# An antibody Fv against Haemophilus influenzae HI_1250

The starting design was an antibody Fv sitting across the helices and loops of HI_1250, an uncharacterized protein from Haemophilus influenzae.

Target: MFNLKREHFRDDYLYRFYQYGDTHSKIPSNLYKVLARKLDMISASENINDLRSPPANHLELLEPKENKIYSIRVNKQYCLIFKYENNEVNNLYLDPHSYNL

Starting design: VH: EVQLLESGGGLVQPGGSLRLSCAASGFLISNETISWVRQAPGKGLEWVSSIILKIEIAYYADSVKGRFTISRDNSKNTLYLQMNSLRAEDTAVYYCARVHQEPGEDGRYFGVWGQGTTVTVSS VL: QAVLTQPASLSASPGASASLTCTLRSGINVDSENIYWYQQKPGSPPQYLLRYYSDSNKQQGSGVPSRFSGSKDASANAGILLISGLQSEDEADYYCMIYYNRRWVFGGGTKLTVL

Predicted complex (target, then binder):
């Protein structure tokens, strides 16, 4: 189990949301439930392959692949991005797509 | 004066249902994390469920997941625990408790407890 | 396998010290966890005592006497509650707790008898 702690997060506001449910202007209120579920999924995983399920995660190893940066989908506009190395998640952050869809 | 008061405990047969209430006074539950913690007779404490009310996210212990549901009525400043498909092992005193957290700290502890309400599941 | 293990009972004399242990299972490192402690007397709900993470990161509960303190034994993977200058009213059940992966996990409790 990855068991996310503060050092695994890039941004304090995402850690505080995960740990305490603290709100922040960078987290839309309609994202709360799905974002919390995805963060809990990451924290409870034993290895990266656990995140291939459910398929809606759309687990993707980002280019260039040697950087070992993965993405999972939160909704149509947001992803969680993290580095996975030595069976450890690091530099976890919430990435808004810049596009106005 | 911050208080929590549980009610709704009683005797119920296996497979039956009960709804527990946790009424808060001296603070509004809408910005809090409220938990249910139970204690079987002669046994230790067991966390049952929590809800982070600001973001409306609930968590459940594996032993109760799928059978118990937290809900709330903001107009009554009251939290509920709906317990379905009750089993003998659910027999316990049920406490509600408010999670205290200090700004800028990682600490989370149960700082305010109710008196508890007794649930007995017996044929 | 229990997440937190506490001895079922402990006895100590008035004026002495009691050292209550809370051992974390393999796979959870005590150095990385806040260890919370609660006291419960018969017929009453538990009361929060203190949290210990490190000597520079700890917190005493409101109104809890300074003779209650926390520490860790990393070699045993255990949190420790020390009660010095034991008084008869310290006779109670003591629970450790961790907040781990968004869950609150209690130890089985230790009954402290003051004789």
């Amino acid at each position: 189990m990855f068991n996310l702690k503060r050092e695994h997060f890039r941004d304090d506001y995402l850690y505080r949301f995960y740990q305490y449910g603290d709100t922040h202007s960078k987290i839309p209120s309609n994202l709360y439930k799905v974002l919390a579920r995805k963060l809990d999924m990451i924290s409870a995983s034993e290895n990266i392959n656990d995140l291939r399920s459910p398929p809606a995660n759309h687990l993707e190893l980002l280019e260039p692949k040697e950087n070992k940066i993965y993405s999972i989908r939160v909704n149509k506009q947001y992803c969680l991005i993290f580095k996975y190395e030595n069976n450890e998640v690091n530099n976890l952050y919430l990435d808004p797509h810049s596009y106005n869809l | 004066e911050v208080q929590l008061l549980e009610s709704g405990g009683g005797l119920v047969q296996p497979g039956g249902s009960l709804r527990l209430s946790c009424a808060a006074s001296g603070f509004l539950i809408s910005n809090e994390t409220i938990s249910w913690v139970r204690q079987a007779p002669g046994k230790g404490l067991e966390w049952v469920s929590s809800i982070i009310l600001k973001i409306e996210i609930a968590y459940y212990a594996d032993s109760v997941k799928g059978r118990f549901t937290i809900s709330r009525d903001n107009s009554k400043n009251t939290l509920y625990l709906q317990m379905n498909s009750l089993r003998a092992e659910d027999t316990a005193v049920y406490y509600c408790a408010r999670v205290h957290q200090e700004p800028g700290e990682d600490g989370r502890y149960f700082g305010v407890w109710g008196q508890g309400t007794t649930v007995t599941v017996s044929s | 396998q229990a997440v937190l293990t506490q001895p079922a009972s402990l006895s100590a004399s008035p004026g002495a010290s009691a050292s209550l242990t809370c051992t974390l299972r393999s796979g959870i490192n005590v150095d990385s966890e806040n260890i919370y402690w609660y006291q419960q007397k018969p017929g009453s709900p538990p009361q929060y005592l203190l949290r210990y993470y490190s000597d520079s990161n700890k917190q005493q509960g409101s109104g809890v006497p300074s003779r209650f303190s926390g520490s860790k034994d990393a070699s045993a993977n255990a949190g420790i509650l020390l009660i010095s200058g034991l008084q008869s009213e310290d006779e109670a059940d003591y629970y450790c707790m961790i907040y781990y992966n968004r869950r609150w996990v209690f130890g089985g409790g230790t009954k402290l008898t003051v004789l």

All structures and binding outcomes here came from computation, and none was measured. Residues are numbered sequentially along each chain.

CDR-H3 gathered around target Tyr20. In CDR-H2, VH Ile55 lay against target Phe17, Gly21 and Tyr32, and VH Ile57 against target Lys33 and Ala36. From CDR-L3, VL Tyr99 hydrogen-bonded to the backbone of target Gln19, while VL Arg102 formed a salt bridge with target Asp40. Each mutant was compared with its parent, the best design up to that point.

## CDR-H2, CDR-H3 and the VL periphery

The first mutant combined VH Glu56Asp with VH Pro103Gln, and predicted binding improved. VH Glu56 had only grazed target Lys33, whereas the shorter aspartate formed a salt bridge with it. VH position 103 made no lasting contact either way. Elsewhere, VH Arg108 gained a salt bridge to target Asp22, and VH Tyr59 left target Asp40. Better charge pairing may explain the gain, though neither mutation was tested alone. Both were carried forward.

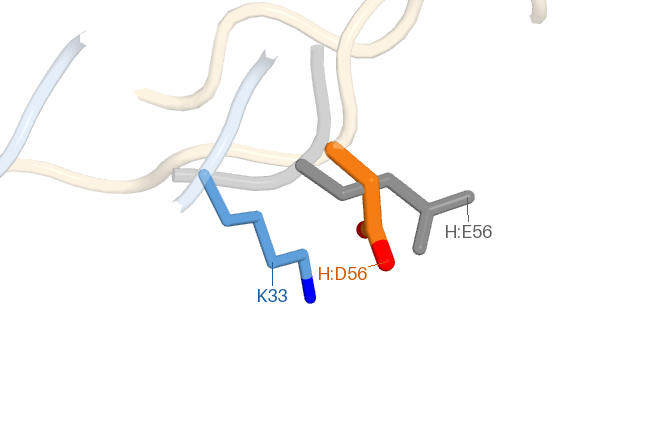
VH Glu56Asp beside target Lys33, with the old side chain gray, the new one orange and the target blue. In every panel, a dashed line is a polar contact in that particular model; the text goes by what most predictions agree on, which may be fewer bonds.

VL Ser32Asp with VL Trp104Tyr ranked lower and was dropped. Neither position engaged the target before or after. VH Ile57 slipped off target Lys33 and VL Tyr99 lost its packing against target Gln19, suggesting an indirect effect.

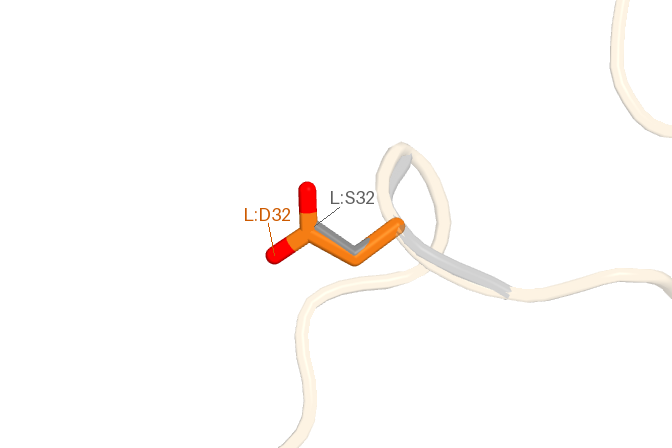
VL Ser32Asp, with the old binder overlaid on the new pose and no target residue close enough to draw.

Pairing VH Glu105Asp with VL Trp104Tyr probably weakened the modelled interaction, so the parent stayed. Either acid at VH 105 merely brushed target Arg16, and the contacts offered no clear explanation. Suspicion fell on VL Trp104Tyr, shared with the previous mutant but never isolated.

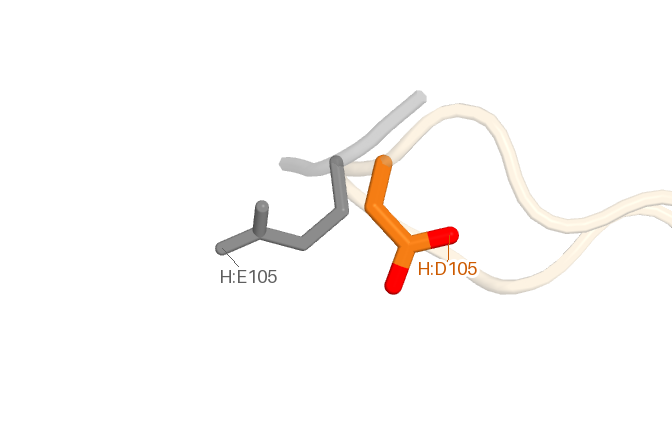
VH Glu105Asp, with no target residue near enough to show.

VH Leu53Asn plus VH Ile57Val was computed to be unfavorable. Valine, one carbon smaller, kept target Lys33 but traded target Tyr32 for Ala36, while VH position 53 stayed out of contact. Which mutation carried the cost was unclear.

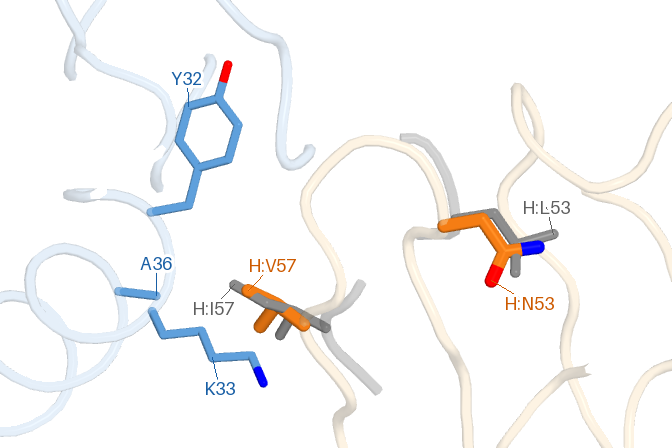
VH Ile57Val and VH Leu53Asn with target Tyr32, Lys33 and Ala36.

With VH Ile55Gln and VH Glu105Trp, predicted binding fell sharply. The complex could not be modelled reliably, leaving the new contacts unknown. VH Ile55 had rested on target Phe17, Gly21 and Tyr32, a largely nonpolar patch where a polar amide may fit poorly. The bulky tryptophan could also have been responsible.

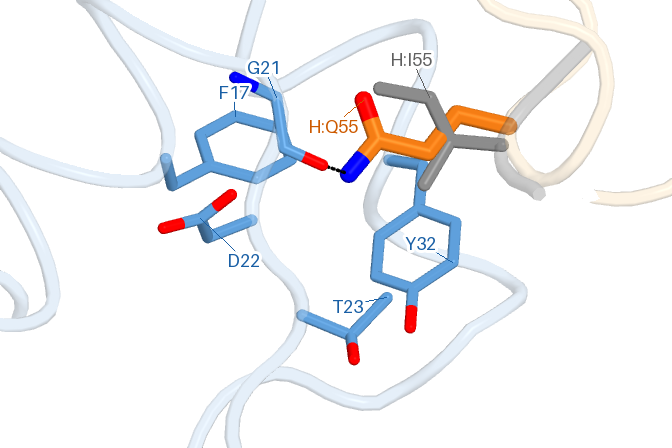
VH Ile55Gln with target Phe17, Gly21, Asp22, Thr23 and Tyr32.

VH Ile57Val with VH Glu105Asp left predicted binding essentially unchanged, and the parent was retained. Valine moved from target Tyr32 and Lys33 to Ala36, and VH Asp105 made a backbone hydrogen bond to target Arg16.

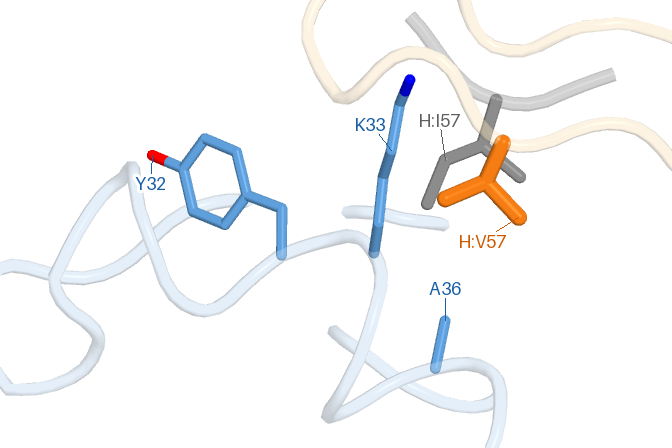
VH Ile57Val near target Tyr32, Lys33 and Ala36.

A mutant carrying VH Ile57Val, VH Gly111Ala and VL Asp31Gly ranked about level and was set aside. Valine again settled on target Ala36, and the other mutated positions lay off the interface. A new hydrogen bond from VL Tyr100 to target Lys5 brought no evident net benefit.

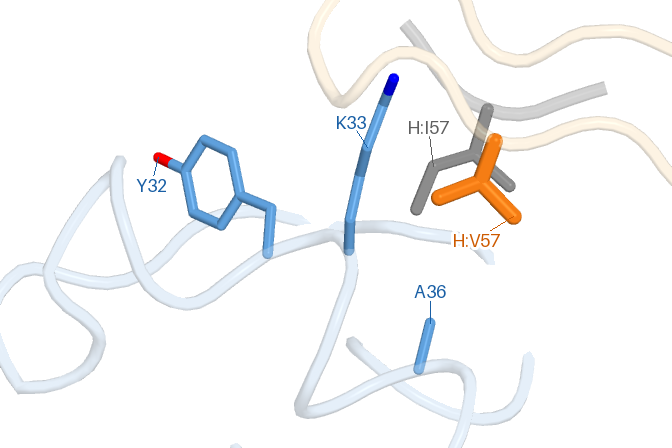
Target Tyr32, Lys33 and Ala36 around VH Ile57Val.

## CDR-H3 and the target's Asp22 loop

VH Glu102Lys, VH Glu105Asp and VH Gly111Ala together strengthened the modelled interaction and gave the next parent. The lysine came just within reach of target Asp22, replacing a negative charge with a plausibly more suitable positive one. VH Asp105 made its backbone hydrogen bond to target Arg16, and VH Gln103 now leaned on target Asp22 and bonded to the backbone of target Thr23. The other two mutations had appeared in neutral mutants, which pointed toward the lysine without proving its role.

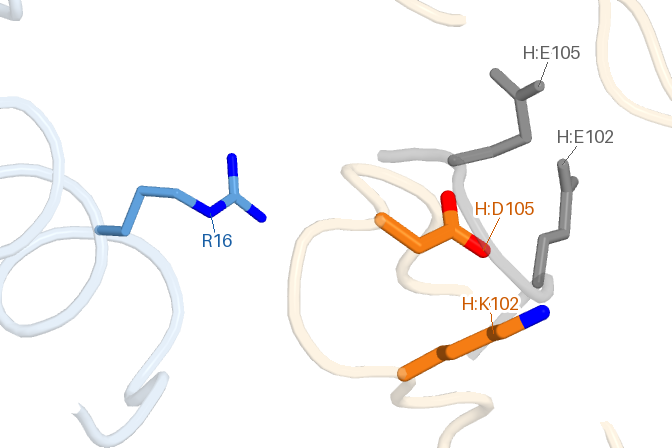
VH Glu105Asp and VH Glu102Lys with target Arg16, the old binder overlaid on the new pose.

The reversion VH Gln103Pro, joined by VL Glu33Tyr, ranked far lower. No dependable binding geometry emerged. Proline lacks glutamine's hydrogen-bond donors and restricts the backbone, so it may have disrupted the fit at target Asp22 and Thr23. VL Glu33 had no stable contact in the parent, but a tyrosine there could also have interfered.

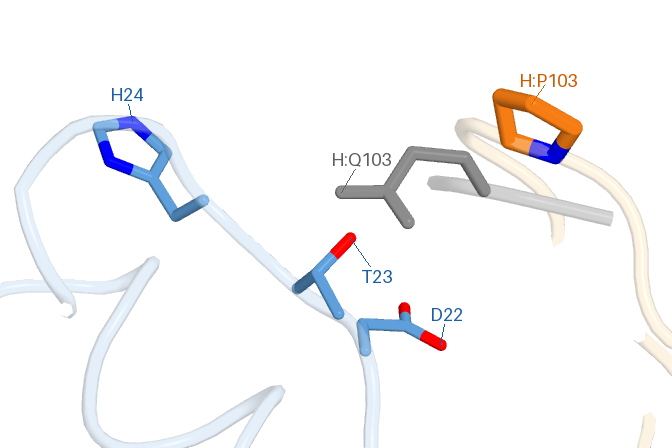
VH Gln103Pro with target Asp22, Thr23 and His24.

VH Gly107Ala with VL Asp55Glu was computed to be favorable, and both were kept. Neither position held the target before or after, so contacts did not explain the gain. Alanine is less flexible than glycine and might have steadied CDR-H3.

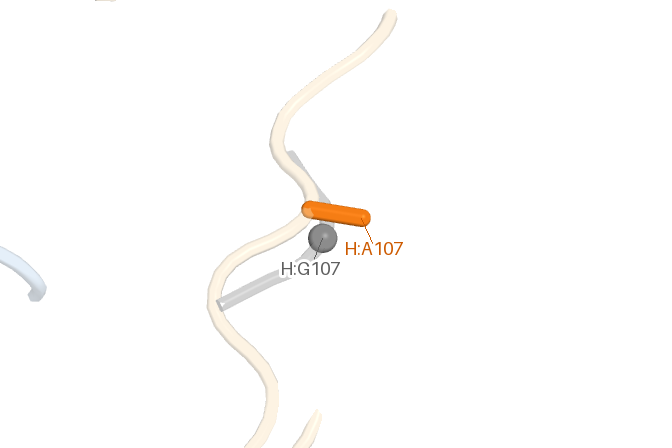
VH Gly107Ala, with no target residue within drawing distance.

## CDR-L3 and the neighboring VH loops

Predicted binding improved with VH Gln101Ser and VL Asn101Asp, which both passed into the parent. Serine gave up the glutamine's faint contact with target Tyr20 and Gly21. The VL aspartate exchanged a hydrogen bond to target Asn3 for a salt bridge to target Lys5, a charge match that may have contributed.

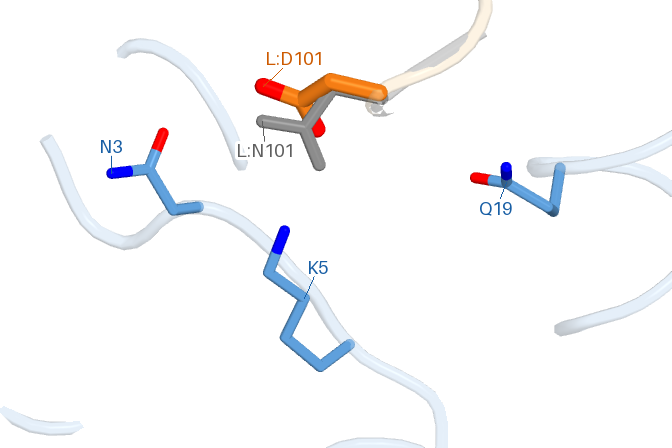
VL Asn101Asp with target Asn3, Lys5 and Gln19.

Combining VH Gln103His, VH Gly104Tyr and VL Tyr99Gln made the modelled interaction much weaker. These positions lost their backbone-mediated hydrogen bonds to target Thr23, Asp22 and Gln19, respectively. The histidine gained one to target Arg16, but VH Asp106 lost its salt bridge to that residue. Glycine allows turns that larger residues resist, so replacing it may have distorted the loop.

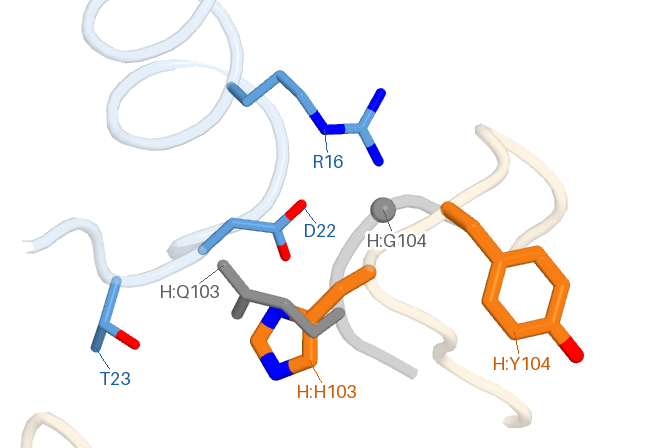
VH Gln103His and VH Gly104Tyr with target Arg16, Asp22 and Thr23.

VH Ile57Val with VL Asn29Ser made no appreciable difference to predicted binding and was not kept. Valine shifted to target Ala36, and VL position 29 remained uninvolved. The salt bridge from VL Asp101 to target Lys5 disappeared, suggesting that it was dispensable.

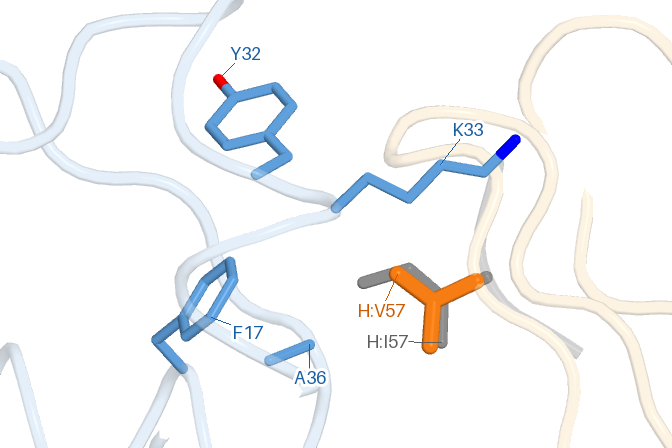
VH Ile57Val with target Phe17, Tyr32, Lys33 and Ala36.

VH Lys102Glu plus VL Arg102Tyr was computed to be strongly unfavorable. The tyrosine spread along target Tyr18 through Gly21 and hydrogen-bonded to the target backbone, but could not replace arginine's salt bridge to target Asp40. Meanwhile, the VH reversion put an acid back near target Asp22. Broader contact apparently failed to make up for removing positive charges near these acids.

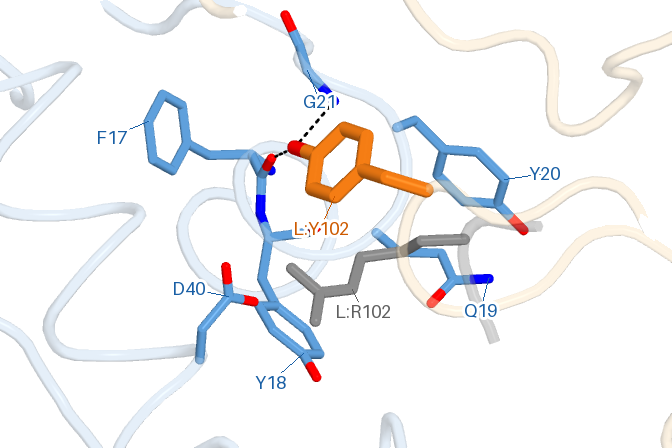
VL Arg102Tyr with target Phe17 through Gly21 and Asp40.

VH Arg108Trp with VL Tyr99His greatly reduced predicted binding. Tryptophan still lay against target Tyr20, but lacked arginine's hydrogen bond to that backbone and its salt bridge to target Asp22. The histidine only skimmed target Lys5 and Gln19, where tyrosine had bonded to the target's Gln19 backbone and rested on Tyr20. Either loss could have mattered.

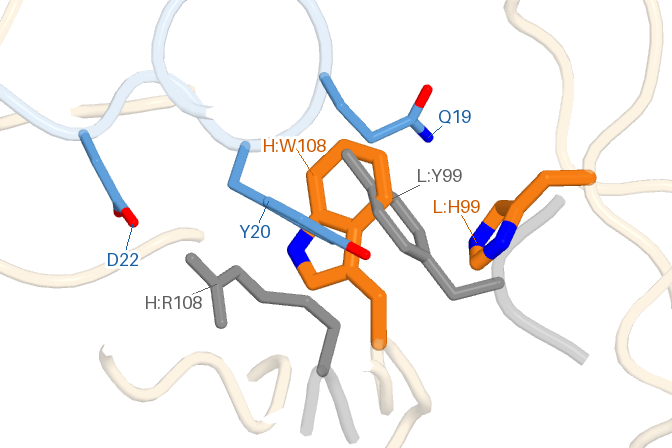
VH Arg108Trp and VL Tyr99His with target Gln19, Tyr20 and Asp22.

## CDR-H2 and the tip of CDR-H3

With VH Ile57Val and VH Gln103Glu, the modelled interaction held roughly steady, and the parent stayed. Valine again moved to target Ala36. Glutamate kept the bond to the backbone of target Thr23 and also bonded to its side chain, perhaps offsetting repulsion from target Asp22.

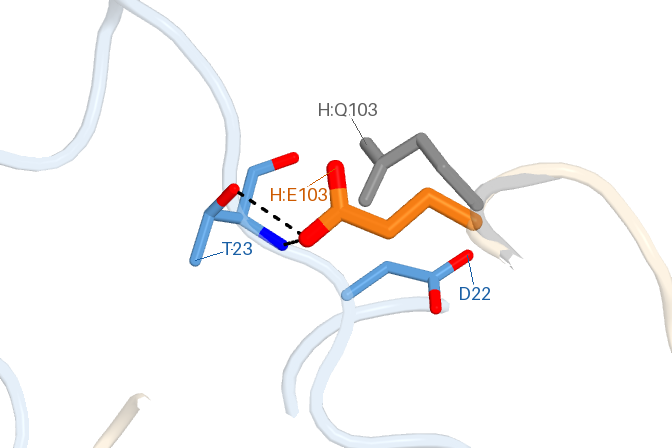
VH Gln103Glu beside target Asp22 and Thr23.

VH Leu53Asn, VH Ile57Val and VH Gln103Lys together ranked alongside the parent without replacing it. Asparagine bonded to the backbone of target Gly21, valine met target Lys33 and Ala36, and lysine preserved the glutamine's contacts. The same CDR-H2 pair had ranked lower earlier, so its effect seemed to depend on the surrounding sequence.

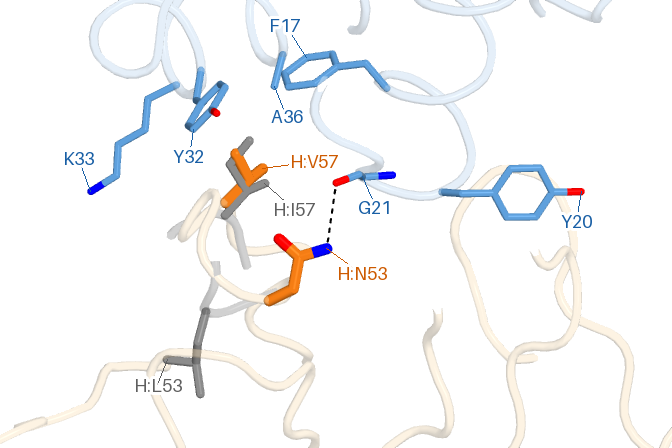
VH Ile57Val and VH Leu53Asn with target Phe17, Tyr20, Gly21, Tyr32, Lys33 and Ala36.

## The whole interface

The best design ranked far higher than the start and had a confidently predicted interface. It carried Glu56Asp, Gln101Ser, Glu102Lys, Pro103Gln, Glu105Asp, Gly107Ala and Gly111Ala in VH, with Asp55Glu and Asn101Asp in VL.

Final design: VH: EVQLLESGGGLVQPGGSLRLSCAASGFLISNETISWVRQAPGKGLEWVSSIILKIDIAYYADSVKGRFTISRDNSKNTLYLQMNSLRAEDTAVYYCARVHSKQGDDARYFAVWGQGTTVTVSS VL: QAVLTQPASLSASPGASASLTCTLRSGINVDSENIYWYQQKPGSPPQYLLRYYSESNKQQGSGVPSRFSGSKDASANAGILLISGLQSEDEADYYCMIYYDRRWVFGGGTKLTVL

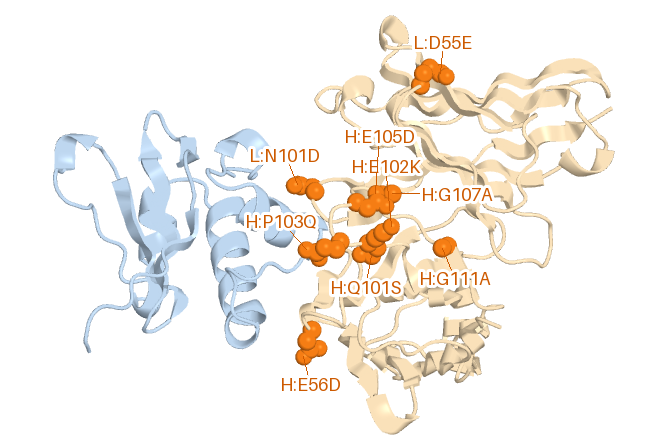
The final complex, with the target pale blue, the binder pale orange and side chains changed from the start as orange spheres.

The predictions favored a binder that surrounded the target's Tyr18 to Thr23 stretch and matched the nearby charges. That meant arginines at VH 108 and VL 102 for target Asp22 and Asp40, with lysine at VH 102 close by the former. Aspartates at VH 56, VH 106 and VL 101 faced target Lys33, Arg16 and Lys5, though the last pairing appeared optional. They also favored keeping nonpolar VH Ile55 against target Tyr32, aromatic VL Tyr99 against target Tyr20, and glycine at VH 104.

VH 103 accepted long polar side chains that reached the backbone of target Thr23, and VH 57 usually tolerated valine. The changes to avoid, all judged in combinations, were aromatics in place of either arginine, a polar residue at VH 55, proline at VH 103, bulk at VH 104, and replacement of VL Tyr99 or possibly VL Trp104.